Biochemist: The target is a DUF1801 domain-containing protein from Chitinophaga: MANKIDEFVTKLKHPLKAEIEEAIKIIRGASNDLDEDVKWGGPSFDYKEPMATMNPRITDYVVFIFHKGELIKDKSGLLEPAPKGKAYLKLHSMKEIKDNKMNIQNIVKTWIKIMNA

The starting antibody Fv, numbered sequentially along each chain, is: VH: EVQLVESGGGLVQPGGSLRLSCAASGFTISGYSMHWVRQAPGKGLEWVARILVIKSYTNYADSVKGRFTISADTSKNTAYLQMNSLRAEDTAVYYCARFPIGPGVDAADYWGQGTLVTVSS VL: DIQMTQSPSSLSASVGDRVTITCRASQDIFDFLAWYQQKPGKAPKLLIYSASKLQSGVPSRFSGSGSGTDFTLTISSLQPEDFATYYCQQLLMPPYTFGQGTKVEIK

The two are predicted to dock like this:
């Protein structure tokens, strides 16, 4: 059975579809405990609370909105502050995505650590 | 040293065609989204089209869809706007602008000086 | 399509005045909003991107605020060189629409 994120991405018309698929694979690889859904019109990942949602309307790069991203103290510099305590993970190329696999996974693992405290 | 130079404007009759060029220097267009924006005399800015150059992904305003084609030639570092079936309401100064797709500025950070297109009988 | 509505359409102000221009989006655009300045006979110039981030080389008297649907460009102390028309643009999704512009005239 395909999950809701996979069904959504299969139908997605986006110039960065391959990049989106790689980013999703990397996030999944960070933990087996993430809940996956399609919320607010995009692929969504939860752990105890909503963690991140991809906004597919933006087509010049791949963007995940971390709903409480201000809580994630990310030393890599990948998280950009966004309005109302959120943060953006903006991924501009396949090279950037693959080069930052560990940094992306550390962001996810930090969220999980915060939620388990 | 970033420059965008538009060319190809002029006077054309309704139903005619023109091809606008936007020659870029000081950067490589493959790292950008290239936009065309027009301004009719005494009017505001109207977004026309864009191309995400590396993916050849295009979008158009409804007012030009089917008549205008945006393209890019990375070997010449130049974006183009092919304008067919021109109408009087297409009369405007046509600007090209670049939109970074990397980290940092998330807007049209450099614009050309514009080229005038006049569509008149 | 996302409509962008600017207010006012024009204003007159004296040098040194605080000037505020507003822009309203017909739907939530987060902070994907830019402000441009255009002087007569010239191309537009980027002032503010991501609603509130000042472009390099732009004087600090310019600032932007807002998110969602309501945005503001502020000039804290109007200077003679600020006589221009100002445009907002939404950059969330195509068509990347502009506001209709606000003409700022110096008294």
């Amino acid at each position: 059975m395909a999950n809701k994120i996979d069904e959504f991405v299969t139908k997605l018309k986006h110039p960065l579809k391959a990049e989106i698929e790689e980013a999703i694979k990397i996030i999944r690889g960070a933990s087996n405990d993430l809940d996956e859904d399609v919320k607010w019109g995009g692929p969504s990942f939860d752990y105890k609370e909503p963690m991140a949602t991809m906004n597919p309307r933006i087509t010049d790069y791949v963007v995940f909105i971390f709903h409480k991203g201000e809580l994630i103290k990310d030393k890599s510099g990948l998280l950009e502050p966004a309005p109302k305590g959120k943060a953006y993970l903006k991924l501009h190329s396949m090279k950037e995505i693959k080069d930052n696999k560990m940094n992306i996974q550390n962001i996810v693992k930090t969220w999980i650590k915060i939620m388990n405290a | 040293e970033v420059q965008l130079v538009e060319s190809g404007g002029g006077l054309v009759q309704p139903g005619g065609s023109l091809r606008l060029s936007c020659a870029a220097s000081g950067f490589t267009i493959s790292g950008y989204s290239m936009h065309w924006v027009r301004q009719a005399p005494g009017k505001g800015l109207e977004w026309v089209a864009r191309i995400l150059v590396i993916k050849s992904y295009t979008n158009y305003a409804d007012s030009v869809k089917g008549r205008f084609t945006i393209s890019a030639d990375t070997s010449k570092n130049t974006a183009y706007l092919q304008m067919n079936s021109l109408r009087a309401e297409d009369t405007a100064v046509y600007y090209c602008a670049r939109f970074p797709i990397g980290p940092g500025v998330d807007a049209a950070d450099y614009w050309g000086q514009g080229t005038l297109v006049t569509v008149s009988s | 399509d996302i409509q962008m509505t600017q207010s006012p359409s024009s204003l007159s102000a004296s040098v040194g005045d605080r000037v505020t221009i507003t822009c309203r989006a017909s739907q939530d655009i987060f902070d994907f909003l830019a402000w441009y300045q255009q002087k007569p006979g010239k191309a537009p110039k980027l002032l503010i991107y991501s609603a509130s981030k000042l472009q390099s080389g732009v004087p600090s008297r310019f600032s932007g605020s807002g998110s969602g649907t309501d945005f503001t460009l502020t000039i804290s102390s109007l200077q003679p060189e600020d006589f221009a028309t100002y445009y907002c643009q939404q950059l969330l999704m195509p068509p990347y629409t502009f506001g209709q512009g606000t003409k700022v005239e110096i008294k």

Structural biologist: The structures and changes in binding we discuss are all predictions, not measurements.

Biochemist: What does heavy-chain Pro103→Ser do?

Structural biologist: The predicted effect is positive, and this design becomes the baseline. The CDR-H3 proline rests against target His92, whereas serine makes no lasting contact, so the contacts don't explain the gain.

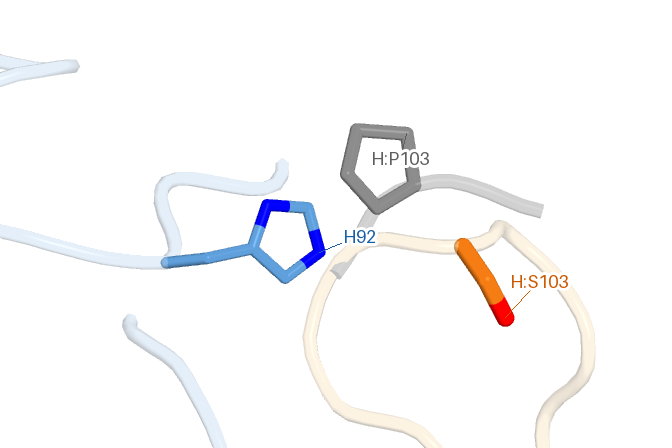
Heavy-chain Pro103→Ser near target His92, with the old side chain gray, the new one orange and target residues blue. Here and below, any dashes link polar atoms that lie close in one sampled model; a bond that most other predictions lack is treated as absent in the text.

Biochemist: And light-chain Leu92→Asn?

Structural biologist: A large predicted loss, so leucine stays. It lies against target Ile58 from CDR-L3, and with asparagine the antibody has no reliable placement. Asparagine probably gives up a nonpolar contact without supplying enough in return.

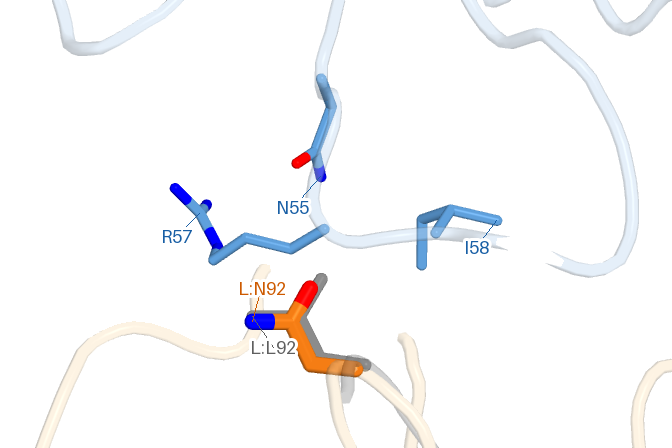
Light-chain Leu92→Asn with target Asn55, Arg57 and Ile58.

Biochemist: What about heavy-chain Gly102→Phe?

Structural biologist: That design is predicted to bind much more weakly and is dropped. The CDR-H3 glycine only grazes target His92, and the mutant complex is uncertain. A bulky ring may not fit, or the loop may need glycine's flexibility.

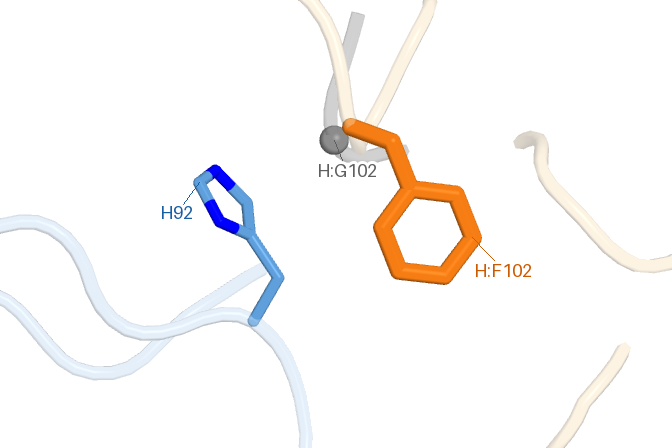
Heavy-chain Gly102→Phe beside target His92.

Biochemist: How does heavy-chain Tyr57→Arg fare?

Structural biologist: The predicted effect is strongly negative, so tyrosine remains. In CDR-H2 it sits against target Pro15 and Thr59, while arginine yields no dependable binding arrangement. Aromatic rings stack well on proline, and a flexible, charged side chain is probably a poor substitute.

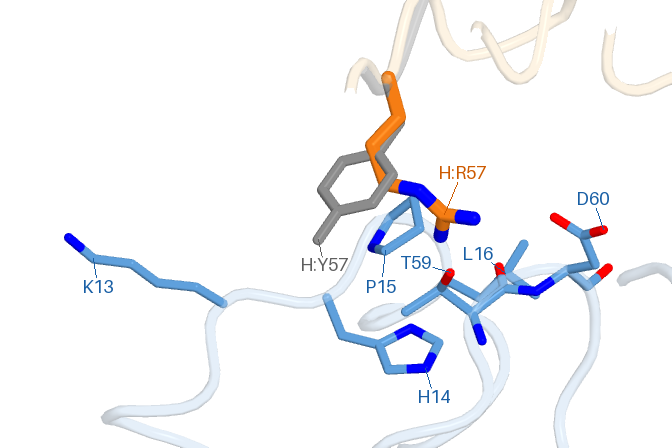
Heavy-chain Tyr57→Arg, laid onto the earlier design's pose, near target Pro15, Thr59 and Asp60.

Biochemist: What happens with light-chain Leu92→Glu?

Structural biologist: It brings a predicted gain and joins Ser103 of the heavy chain in the baseline. In place of leucine's contact with target Ile58, glutamate hydrogen-bonds to target Asn55 and lies along target Arg57, forming a salt bridge. Its reach and negative charge may provide what asparagine cannot.

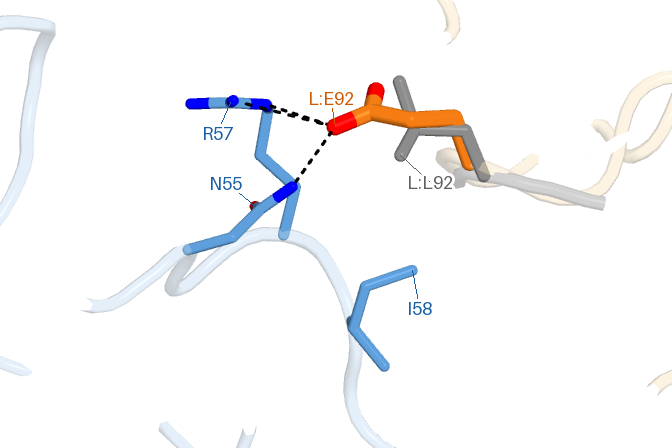
Light-chain Leu92→Glu with target Asn55, Arg57 and Ile58.

Biochemist: And heavy-chain Phe99→Arg?

Structural biologist: Predicted binding is essentially unchanged, and the baseline stands. The CDR-H3 phenylalanine just brushes target Asp60, whereas arginine forms a salt bridge with it, and light-chain Glu92 picks up contact with target Ile58. However, heavy-chain Ile101 leaves target His92, and heavy-chain Asp106 loses its salt bridge to target Lys90. These changes plausibly cancel.

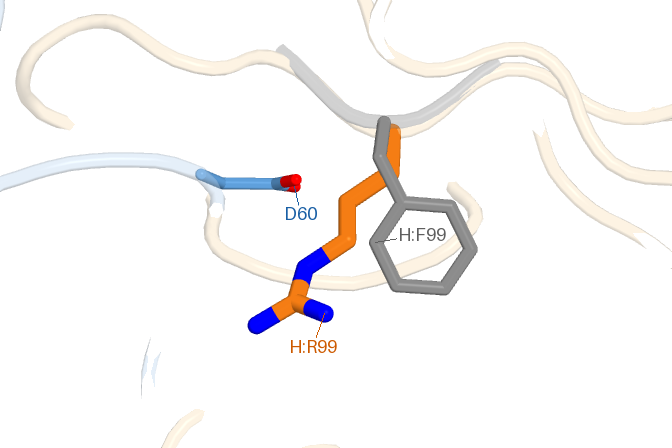
Heavy-chain Phe99→Arg beside target Asp60.

Biochemist: What comes of light-chain Leu91→Arg?

Structural biologist: The predicted effect is about neutral, so it isn't kept. This CDR-L3 leucine hardly reaches target Ile58. Arginine makes a salt bridge to target Asp60, but heavy-chain Leu52 loses contact with that same aspartate, which may offset the benefit.

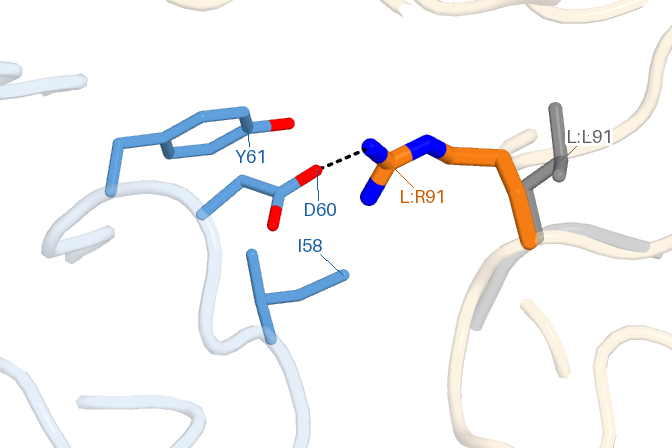
Light-chain Leu91→Arg with target Ile58, Asp60 and Tyr61.

Biochemist: How about heavy-chain Phe99→Trp?

Structural biologist: It is predicted to bind more weakly, so phenylalanine stays. Both rings only skim target Asp60, which leaves the loss unexplained by contacts. The larger ring may simply be harder to accommodate.

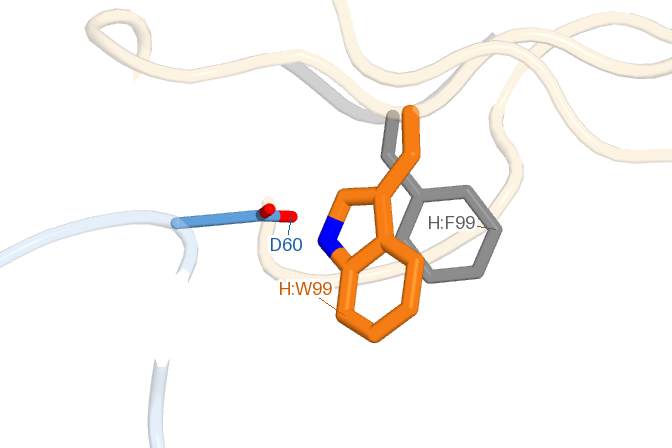
Heavy-chain Phe99→Trp beside target Asp60.

Biochemist: What does heavy-chain Ser33→Arg do?

Structural biologist: It causes a large predicted loss and is set aside. The CDR-H1 serine touches target Asp60 lightly, while arginine presses against it and forms a salt bridge. Meanwhile, heavy-chain Leu52 loses that aspartate, and the bridge from heavy-chain Asp106 to target Lys90 disappears. The long side chain seems to disturb more than it adds.

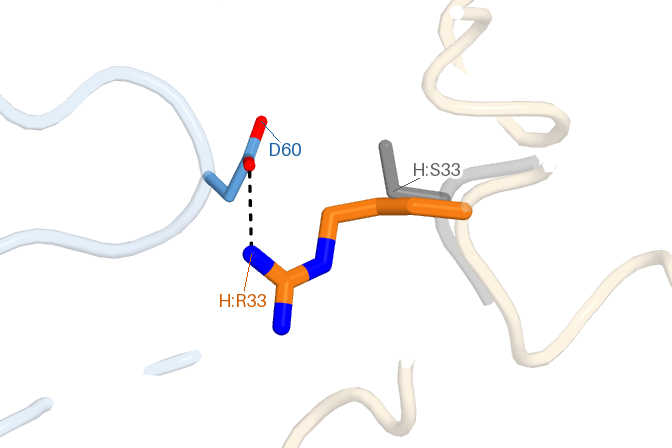
Heavy-chain Ser33→Arg beside target Asp60.

Biochemist: And light-chain Phe32→Val?

Structural biologist: The predicted effect is sharply negative, leaving the baseline as it is. This CDR-L1 ring nestles against target Ile58 and Tyr88, and with valine no convincing complex emerges. Valine is also hydrophobic, but probably too short to span both residues.

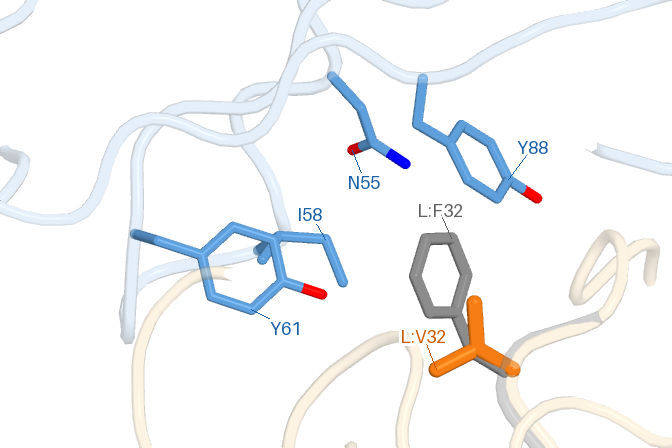
Light-chain Phe32→Val, laid onto the earlier design's pose, with target Asn55, Ile58, Tyr61 and Tyr88.

Biochemist: How does light-chain Glu92→Ser compare with the baseline?

Structural biologist: It is predicted to bind far more weakly, so glutamate is retained. Serine merely grazes target Arg57 and Ile58, giving up the salt bridge and the hydrogen bond to target Asn55. Together with the asparagine result, this suggests that polarity alone is not enough here.

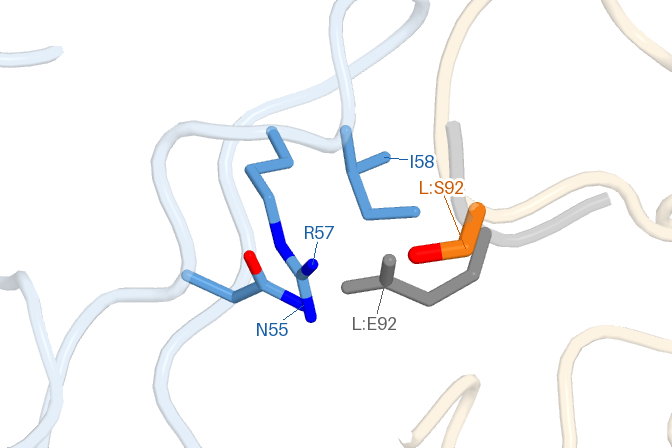
Light-chain Glu92→Ser with target Asn55, Arg57 and Ile58.

Biochemist: What about heavy-chain Leu52→Val?

Structural biologist: The predicted loss is large, and leucine stays. From CDR-H2 it fits against target Pro15 and Asp60, but the valine design can't be placed with confidence. A shorter side chain may fail to reach them.

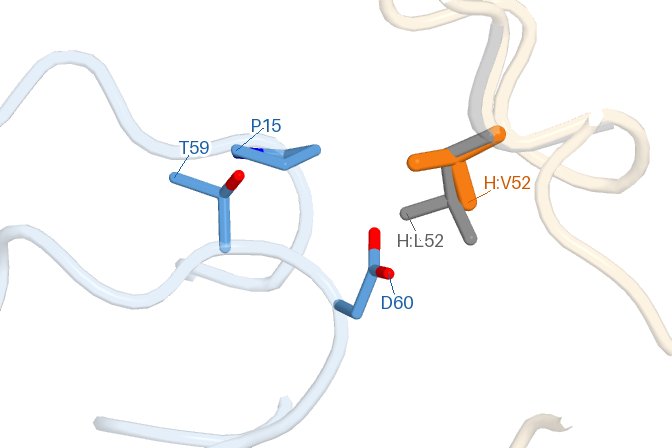
Heavy-chain Leu52→Val, laid onto the earlier design's pose, with target Pro15, Thr59 and Asp60.

Biochemist: And heavy-chain Leu52→Thr?

Structural biologist: That also gives a large predicted loss and is discarded. Again the binding geometry is uncertain. Threonine and valine differ in polarity, but both are short and branch next to the backbone, suggesting that leucine's length and shape matter against target Pro15 and Asp60.

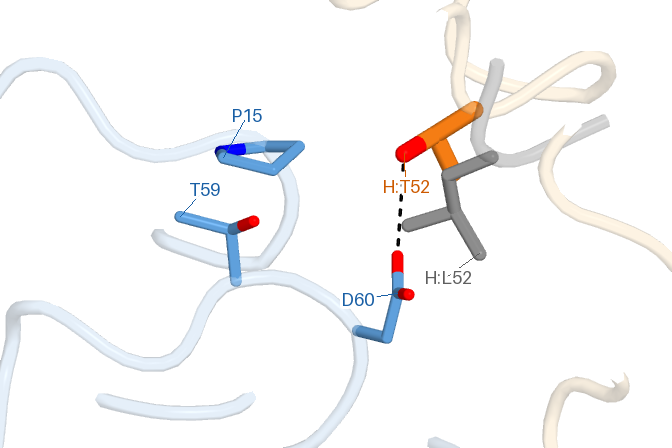
Heavy-chain Leu52→Thr with target Pro15, Thr59 and Asp60.

Biochemist: What happens with heavy-chain Ser103→Arg?

Structural biologist: This design is predicted to bind more tightly and becomes the baseline. Where serine has no stable partner, arginine lies against target His92 and forms a salt bridge with Glu96 on a target helix. That apparently outweighs heavy-chain Ile101 losing its own contact with the histidine.

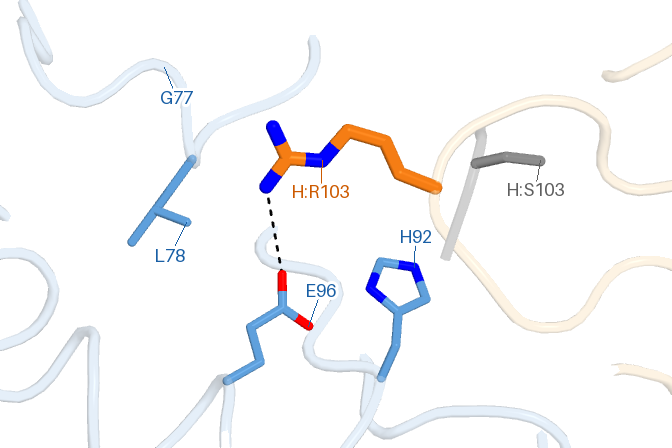
Heavy-chain Ser103→Arg with target Gly77, Leu78, His92 and Glu96.

Biochemist: Which design is best overall?

Structural biologist: The one with the mutations heavy-chain Pro103→Arg + light-chain Leu92→Glu. It has a confidently modelled interface and is predicted to bind far more tightly than the start: VH: EVQLVESGGGLVQPGGSLRLSCAASGFTISGYSMHWVRQAPGKGLEWVARILVIKSYTNYADSVKGRFTISADTSKNTAYLQMNSLRAEDTAVYYCARFPIGRGVDAADYWGQGTLVTVSS VL: DIQMTQSPSSLSASVGDRVTITCRASQDIFDFLAWYQQKPGKAPKLLIYSASKLQSGVPSRFSGSGSGTDFTLTISSLQPEDFATYYCQQLEMPPYTFGQGTKVEIK

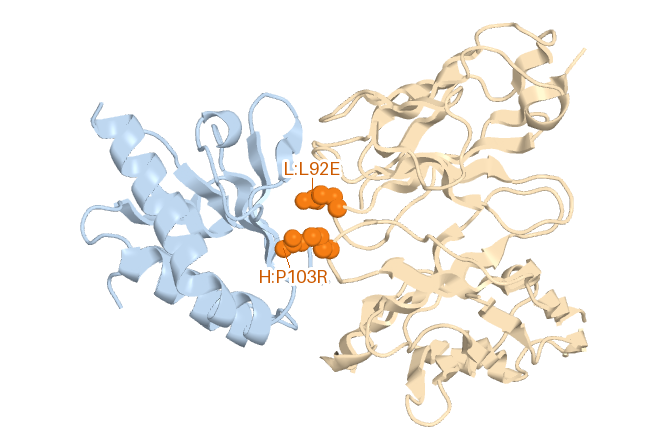
The whole final complex, with the target pale blue, the binder pale orange, and heavy-chain Arg103 and light-chain Glu92 as orange spheres.

Biochemist: So what does this target want from a binder?

Structural biologist: The predictions favor well-fitted hydrophobic and aromatic side chains: heavy-chain Leu52 and Tyr57 against target Pro15, and light-chain Phe32 against target Ile58 and Tyr88. They also favor complementary charges with enough reach, namely glutamate at light-chain 92 for target Arg57 and arginine at heavy-chain 103 for target Glu96.

Other modelled salt bridges, untested by mutation, join heavy-chain Arg50, Lys55 and Asp106 to target Asp60, Glu19 and Lys90 respectively, and light-chain Lys53 to target Glu80.

The predictions argue against shortening heavy-chain Leu52 or light-chain Phe32, trading heavy-chain Tyr57 for arginine, putting small neutral polar residues at light-chain 92, or adding bulk at heavy-chain 33 or 102. Heavy-chain 99 prefers phenylalanine to tryptophan. Extra arginines around target Asp60, which already has a partner, bring no predicted gain, and each new salt bridge there comes with contacts lost elsewhere.